The target is the 5-oxoprolinase subunit PxpB.

Target sequence: MNPTISPVGDSAISIEFGQVIDPKINQRIRQTVAGIESLHLEGIIEMVPTYCALLIQYDALRYTYAELCRILEPICTQPIQSDESELVTVVEIPTVYGGEFGPDLGFVASHNHLTEADVVSIHSGTDYLVYMMGFIPGFTYLGGMDPCIATPRLSSPRTHIPAGSVGIAGEQTGTYPSDSPGGWQIIGRTPLSMYDESREQAALLKAGDYVRYVPIDESVFHCIKKLGTSFKPVVHHVKAGDLRGGK

Starting nanobody, numbered sequentially along the chain: QVQLQESGGGLVQAGDSLRLSCTTSGSIFRFLEMGWFRQAPGEEREFGASISFFGDTYYADSVKGRFTISRDNAKNTVYLQMNSLKAEDTAVYYCAANRGPWALTVDGADYWGQGTQVTVSS

Co-folded model of the target and the binder:
């Protein structure tokens, strides 16, 4: 299916690649960004990937919409360059599930007619693609969660969610990078900082990485907390065919 | 910086419909969870409805089935279609947004509009 290019306001373009969260769509978006970057065009102000689309802001004094479409169409219609031998990065996120750390684990389980152990096994059994970075430092938009654990947001959001809380909202899962209010079903918590300026790379994750949640007990949680910056997150470089939950 | 501008409020009769609009300035609209809150005189501001940047919708029980939230990313605009209005729906309606994908709350909203009055007479 060919992407759809459309105008957004007076000085932006949206390229729509599909209607569903799909790793192949994400790959086309990333390939398209790289292709546009390789042209070194003056007047491309910003490119912002999303789950299914690429937003491009441009200098309308330098380009008309029609001129940009002629440039962009050959790039965004290229077939995916598949490389099953390419190594991808998987970052382990140690996570205590349930109890004080995951007060909604029981509800997620009962809502889906599963045990809490089933929810933990399913949730931690998938490597989640980081589709895009959010505006909040350390926040990432993930994809690939099994719909059998999908659960609506809380009917009454909490005023305070601890940093590191791991949650489910609809078919999405993710990790709160900072203390904040929120309505995600909280199933666990990681002792890792998702954003830490003292690290060489401040954000733990980047777009194209995979997240692997790894169940740990409370004693390991506190041990990692005590280590602080001395603890180094576990990182794997694996073939895409070796990803958990990969189809 | 993000600015939110509501429009479409007014005086209507019970049973009528009304459509509110909220237009967002700035380039980050597509990352915002957008929503509507309302505040009746002497009452606390309460959640009405919200929509994520990818279109998932959430409603307070008091409006579920009567109100519909939608967004138009091309116009940087979110809409609240209010049907079967009741006198109890009389309030100032505020557009609100936050930058994360988590639920929009009174304490968690990053941005607020100035509000638009909706008055439902019997």
């Amino acid at each position: 299916m060919n992407p759809t290019i459309s105008p957004v306001g007076d000085s932006a373009i949206s390229i729509e690649f599909g209607q569903v969260i799909d790793p192949k769509i994400n790959q086309r978006i990333r390939q398209t960004v790289a292709g546009i970057e390789s042209l070194h065009l003056e007047g491309i102000i910003e490119m912002v990937p999303t789950y299914c689309a690429l937003l491009i802001q441009y200098d309308a004094l330098r380009y008309t919409y029609a001129e940009l479409c002629r440039i962009l169409e050959p790039i965004c219609t290229q077939p995916i360059q598949s490389d099953e031998s390419e190594l991808v990065t998987v970052v382990e996120i140690p996570t205590v599930y349930g109890g004080e750390f995951g007060p909604d684990l029981g509800f997620v389980a009962s809502h889906n007619h599963l045990t809490e152990a089933d929810v933990v096994s399913i949730h931690s059994g998938t490597d989640y693609l980081v589709y895009m970075m959010g505006f909040i430092p350390g926040f990432t938009y993930l994809g690939g969660m099994d719909p059998c654990i999908a659960t609506p947001r809380l009917s009454s959001p909490r005023t305070h969610i601890p940093a590191g809380s791991v949650g489910i909202a609809g078919e999405q899962t993710g990790t709160y990078p900072s203390d904040s209010p929120g309505g995600w079903q909280i199933i666990g918590r990681t002792p890792l900082s998702m954003y830490d300026e003292s690290r060489e790379q401040a954000a733990l994750l980047k777009a194209g990485d995979y997240v692997r949640y790894v169940p740990i007990d409370e004693s390991v949680f506190h041990c990692i907390k005590k280590l602080g910056t001395s603890f180094k997150p576990v990182v794997h470089h694996v073939k895409a065919g070796d990803l958990r939950g990969g189809k | 910086q993000v600015q939110l501008q509501e429009s479409g409020g007014g005086l209507v009769q019970a049973g009528d419909s009304l459509r509110l609009s909220c237009t967002t300035s700035g380039s980050i609209f597509r990352f915002l969870e957008m929503g509507w809150f309302r505040q009746a005189p002497g009452e606390e501001r309460e959640f009405g409805a919200s929509i994520s940047f990818f279109g998932d919708t959430y409603y307070a029980d008091s409006v579920k089935g009567r109100f519909t939230i939608s967004r138009d990313n091309a116009k940087n605009t979110v809409y609240l279609q209010m049907n079967s209005l009741k006198a109890e729906d009389t309030a100032v309606y505020y557009c609100a947004a936050n930058r994360g994908p988590w639920a929009l709350t009174v304490d968690g909203a990053d941005y607020w509009g100035q509000g638009t009055q909706v008055t439902v007479s019997s």

All structures and binding effects described here were computed, not measured.

## Mutant 1

With R99K+W102G, the nanobody was predicted to bind more weakly than the starting design, which remained the reference. Both positions lie in CDR3, where R99 had rested against target I136, and W102 against target I136, Y176 and P177. The mutant could not be placed reliably on the target. Losing the large indole ring was a plausible cause, but the edits were not separated.

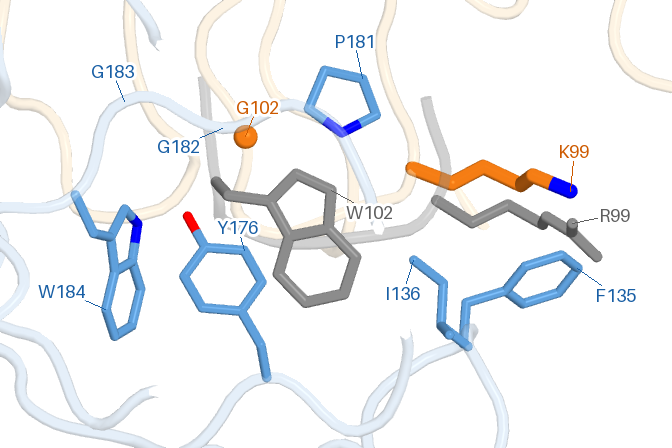
R99K+W102G near target F135, I136 and Y176, with old side chains gray, new ones orange and target residues blue. Throughout, dashed lines are the polar contacts of just the one model drawn; the text counts only contacts that most of the models share.

## Mutant 2

F53P+G108L was predicted to boost binding. In CDR2, F53 had lain against target Y51 and Y141, whereas proline only grazed Y51. In CDR3, leucine turned glycine's faint contact with target P181 into proper packing. That nonpolar contact may have helped, though neither edit was tested alone. This mutant became the reference.

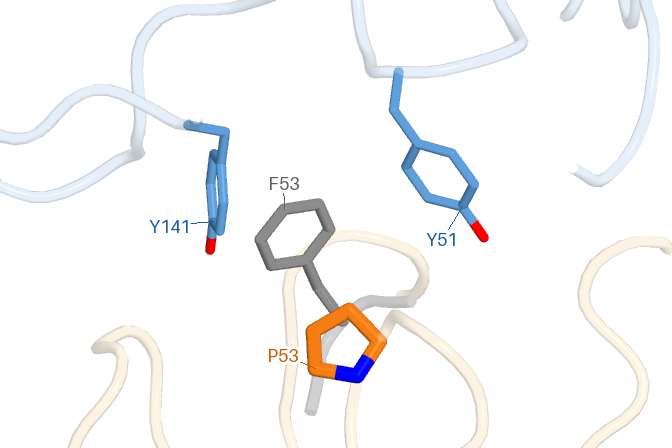
F53P beside target Y51 and Y141.

## Mutant 3

R30T+P101Y was expected to reduce affinity and was dropped. R30, in CDR1, had formed a hydrogen bond with target S14 and a salt bridge with target E16. P101, in CDR3, had nestled against target F139 and W184, with a backbone hydrogen bond to the latter. No dependable pose emerged. Tyrosine may have been too bulky for proline's site, but either edit could have been responsible.

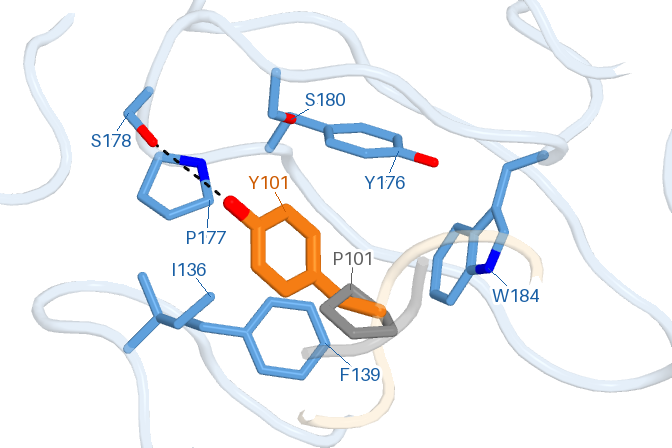
P101Y among target F139, Y176 and W184.

## Mutant 4

F31K+R99K left predicted binding about the same, so the reference stood. The CDR1 phenylalanine had covered target V48, T50 and M132, while lysine reached M132 and F135. K99 kept arginine's contact with target F135. Lysine's hydrocarbon stem can lie along a nonpolar surface, which may explain why both edits were tolerated.

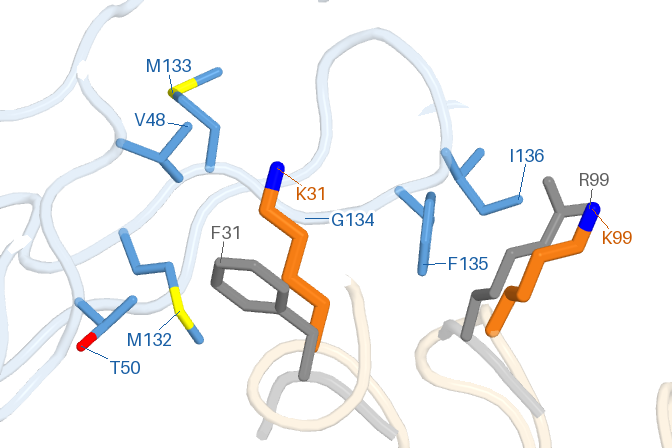
F31K+R99K near target V48, T50, M132 and F135.

## Mutant 5

The CDR1 pair I28V+F31W was expected to bind about as well as the reference and was not kept. V28 still met target F135. W31 retained target V48 and T50, exchanged M132 for G134 and F135, and hydrogen-bonded to the M133 backbone. Meanwhile, binder P101 lost its packing against target W184. The larger ring's new contacts brought no net predicted gain.

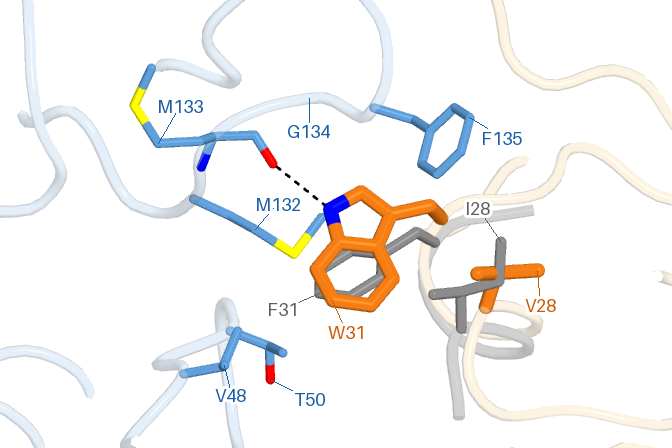
I28V+F31W near target V48, T50, M133 and F135.

## Mutant 6

Applied to the current reference, R99K+W102G was again predicted to diminish binding and was discarded. K99 preserved the contact with target F135. W102 had spanned target I136, Y176 and S180 to G182, with a backbone hydrogen bond to R153, but glycine merely brushed target R153, G182 and G183. Since R99K had been tolerated in mutant 4, the missing tryptophan was the likelier cause.

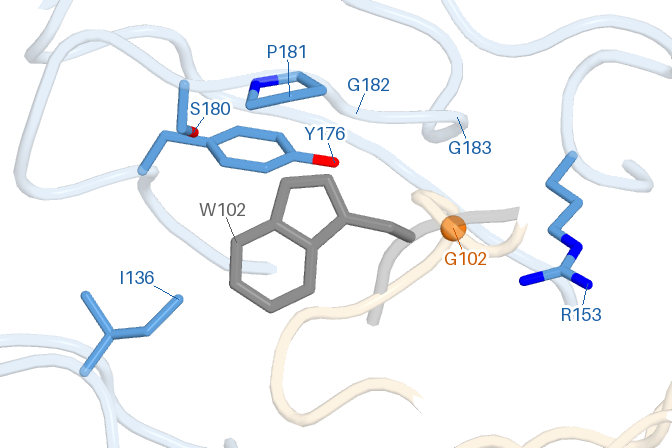
W102G near target I136, R153, Y176 and P181.

## Mutant 7

F54L+R99K+A109V made no clear difference to predicted affinity, and the reference was retained. At CDR2 position 54, leucine kept target Y51 and Y141 and traded Q172 for I21, apparently an adequate hydrophobic substitute. K99 stayed against target F135. Neither alanine nor valine at CDR3 position 109 touched the target consistently.

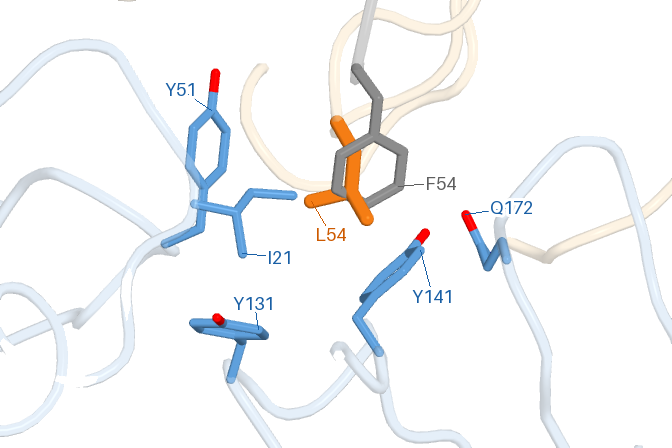
F54L among target I21, Y51, Y141 and Q172.

## Mutant 8

The F31K+S52M+R99K mutant was expected to be a stronger binder and became the reference. K31 left target V48, T50 and M132 for F135 and made a backbone hydrogen bond to target Y141. K99 remained on target F135.

Only S52M distinguished this design from mutant 4, so that CDR2 edit appeared decisive in this background. Yet methionine only skimmed target R153, where serine had made no stable contact. The effect may have been indirect, as binder S50 gained a hydrogen bond to R153.

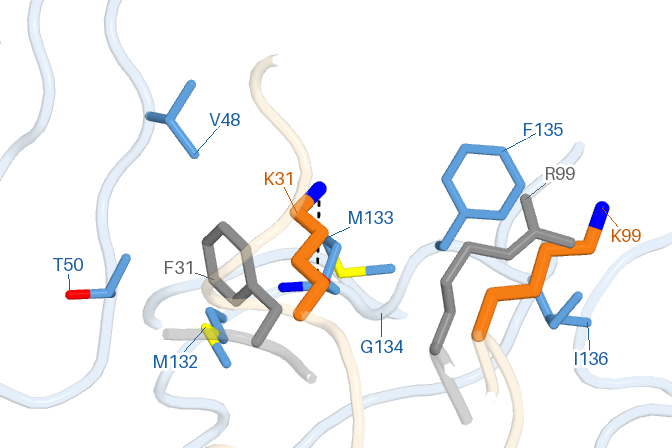
F31K+R99K near target M132, G134 and F135.

## Mutant 9

On its own, F54L was predicted to leave binding essentially unchanged and was not adopted. Leucine preserved phenylalanine's contacts with target I21, Y51 and Q172 and added Y141. This tyrosine-rich patch seemed to accept a sizeable hydrophobic side chain, aromatic or not.

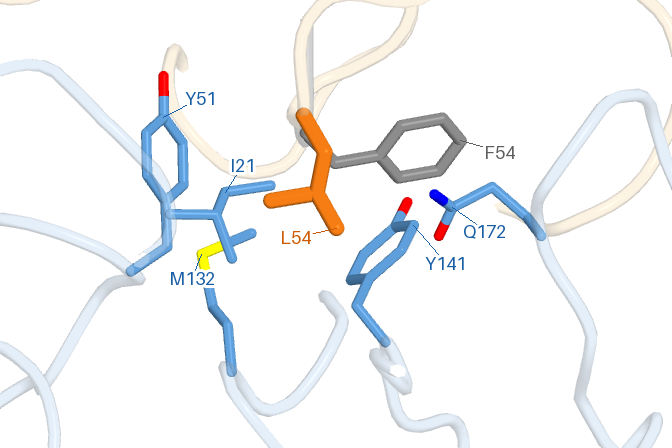
F54L beside target I21, Y51, Y141 and Q172.

## Mutant 10

S27D+D56L was expected to give a weaker binder, leaving the reference in place. In CDR1, aspartate lost serine's light touch on target L55. In CDR2, D56 had skirted target A169 to Q172, and leucine settled against Q172. Binder M52 gained target Y141, and binder Y58 gained packing and a backbone hydrogen bond at target A169. However, binder R30 lost target S14, E16 and T50. These mixed shifts did not identify a cause.

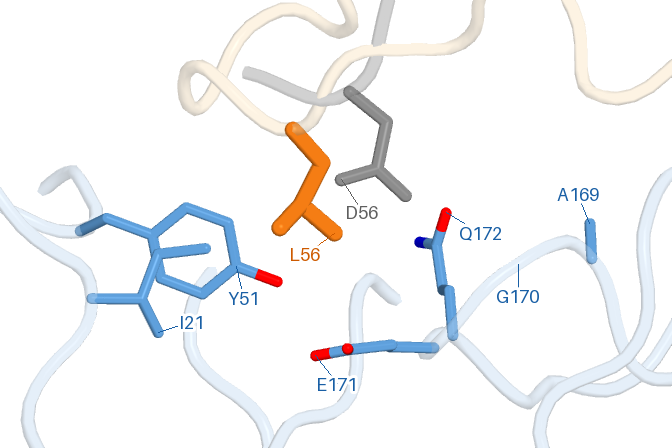
D56L near target A169, G170, E171 and Q172.

## Mutant 11

With R30I alone, the design was predicted to bind more tightly, and the edit was carried forward. Arginine had hydrogen-bonded to target S14 and T50, formed a salt bridge with E16 and leaned on T50. Isoleucine kept only the T50 packing. Those polar bonds may not have repaid the cost of desolvating and ordering a long, charged side chain. In hindsight, this also made P101Y the stronger suspect in mutant 3.

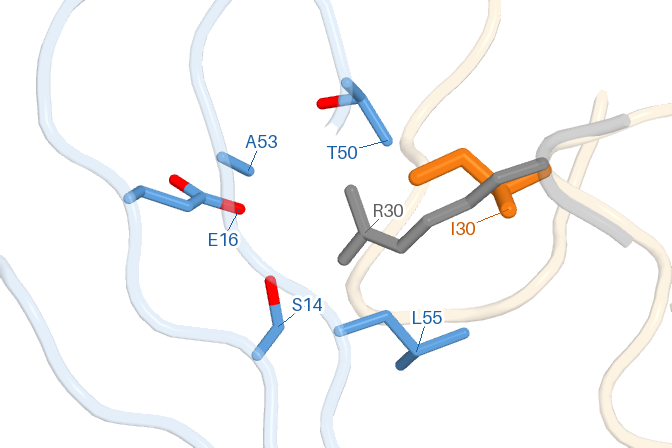
R30I near target S14, E16, T50 and L55.

## Mutant 12

K99M was predicted to diminish binding, so lysine stayed. K99 had touched target F135 and I136, but methionine held only F135, and binder P101 lost its packing on target W184. Because both arginine and lysine had served here, a positively charged tip may matter, although no salt bridge to the target was seen to explain it.

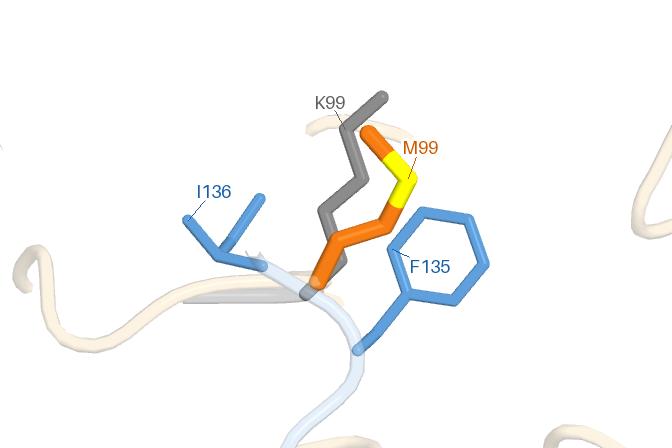
K99M beside target F135 and I136.

## Mutant 13

E33I+Y58H was expected to reduce affinity sharply and was rejected. Both original residues had engaged target R153, E33 from CDR1 through a salt bridge and Y58 from CDR2 through packing. The mutant had no trustworthy pose. Removing the arginine's charge partner was a likely cause, though the smaller ring at 58 may have contributed.

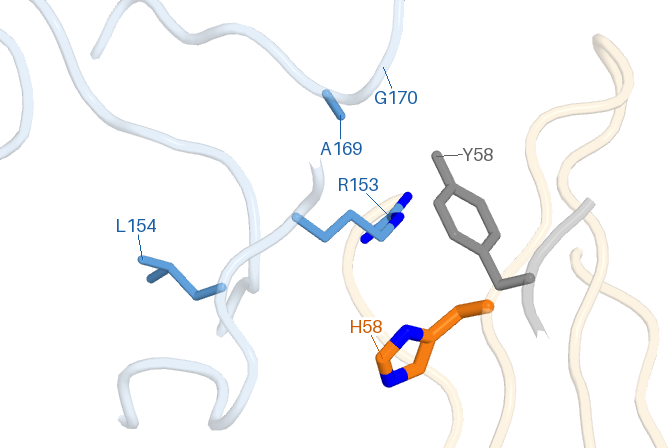
Y58H near target R153, L154 and A169.

## Mutant 14

Predicted affinity held roughly steady with I30Y+F54L, and the reference did not change. Y30 kept target T50 and added L55. L54 added target I21 and Q172 to Y51 and Y141, while binder P101 lost its packing on target W184. With F54L already neutral alone, extra bulk at position 30 appeared tolerated but unrewarded.

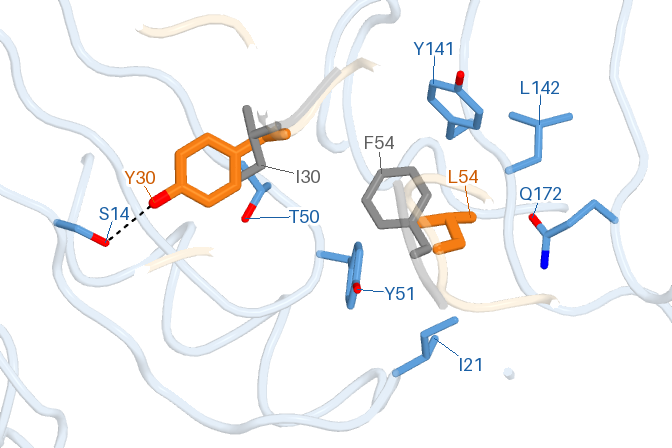
I30Y+F54L near target I21, T50, Y51 and Y141.

## Mutant 15

The E33R+A103S mutant was expected to be a much weaker binder and was set aside. E33R put a positive charge where glutamate had paired with target R153, and A103S made a CDR3 contact with target P157 more polar. The binding pose was uncertain. Charge repulsion would fit both this result and mutant 13, although neither isolated position 33.

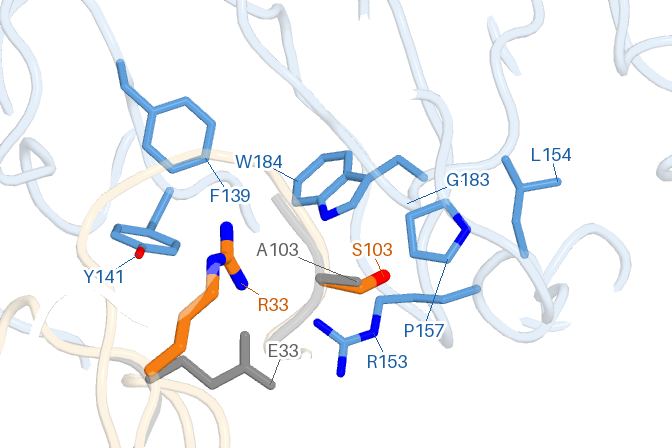
E33R+A103S near target R153 and P157, with the mutant laid onto the earlier design's pose.

## Mutant 16

I28V+I30V was expected to enhance affinity, making this mutant the reference. V28 maintained the contact with target F135, and V30 touched target L55 as well as T50. Smaller branched side chains may have let CDR1 sit more snugly. The L55 contact was not a sufficient explanation, since Y30 had made it too, and the two edits were not separated here.

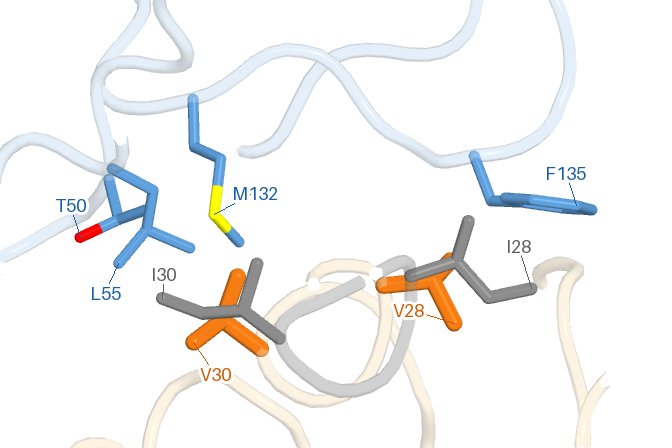
I28V+I30V near target T50, L55 and F135.

## Mutant 17

With F54L+Y58E+W102G, the nanobody was predicted to bind more weakly, and the edits were not kept. L54 added target I21, Y131 and M132 to its contacts, and E58 retained packing on target R153 while gaining a salt bridge to it. G102 gave up target I136, S180 and P181 for one backbone hydrogen bond with G183. Binder K99 lost target I136, and binder A103 moved from target P157 to P181. Losing tryptophan probably outweighed the gains, though Y58E could also have hurt.

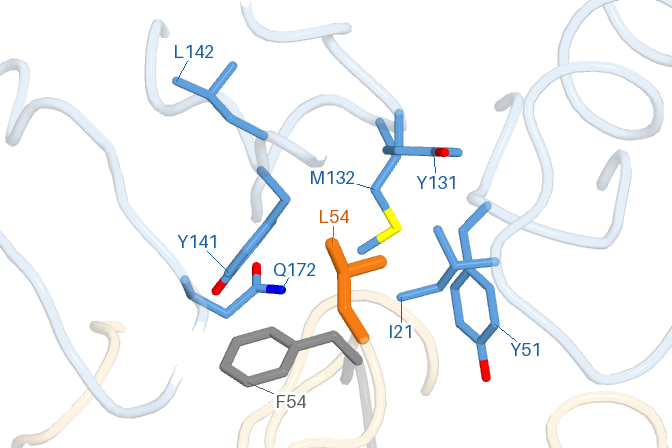
F54L among target I21, Y51, Y131, M132 and Y141.

## The resulting design

Mutant 16 was the best overall, carrying I28V+R30V+F31K+S52M+F53P+R99K+G108L relative to the start. It was predicted to bind far more tightly than the starting nanobody, with moderate confidence in the modelled interface.

Final sequence: QVQLQESGGGLVQAGDSLRLSCTTSGSVFVKLEMGWFRQAPGEEREFGASIMPFGDTYYADSVKGRFTISRDNAKNTVYLQMNSLKAEDTAVYYCAANKGPWALTVDLADYWGQGTQVTVSS

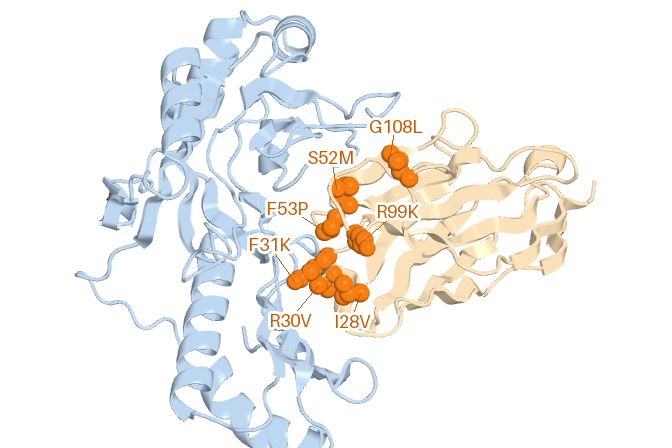
The final complex, with the target pale blue, the binder pale orange and side chains that differ from the start as orange spheres.

## What the target wants

The predictions favored a largely nonpolar interface with one key charge pair, binder E33 with target R153, flanked by binder Y58. In CDR3, they favored the large W102 ring over target I136, S180 and P181, and the compact P101 against target F139, Y176 and W184. Binder A103, T105 and L108 covered target P157, with L108 also reaching P181. Position 99 did best with a long basic side chain beside target F135 and I136.

In CDR1, the predictions favored small branched hydrophobes at 28 and 30, facing target F135 and T50/L55 respectively, while 31 accepted lysine or an aromatic ring. In CDR2, they favored methionine at 52, accommodated proline at 53 against target Y141, and accepted phenylalanine or leucine at 54 against target Y51 and Y141.

On these predictions, avoid methionine at 99 and a return to arginine at 30. Glycine at 102, tyrosine at 101 and loss of the acid at 33 also looked unfavorable, although each was seen only alongside other edits. Added contacts, even salt bridges, did not by themselves signal tighter predicted binding.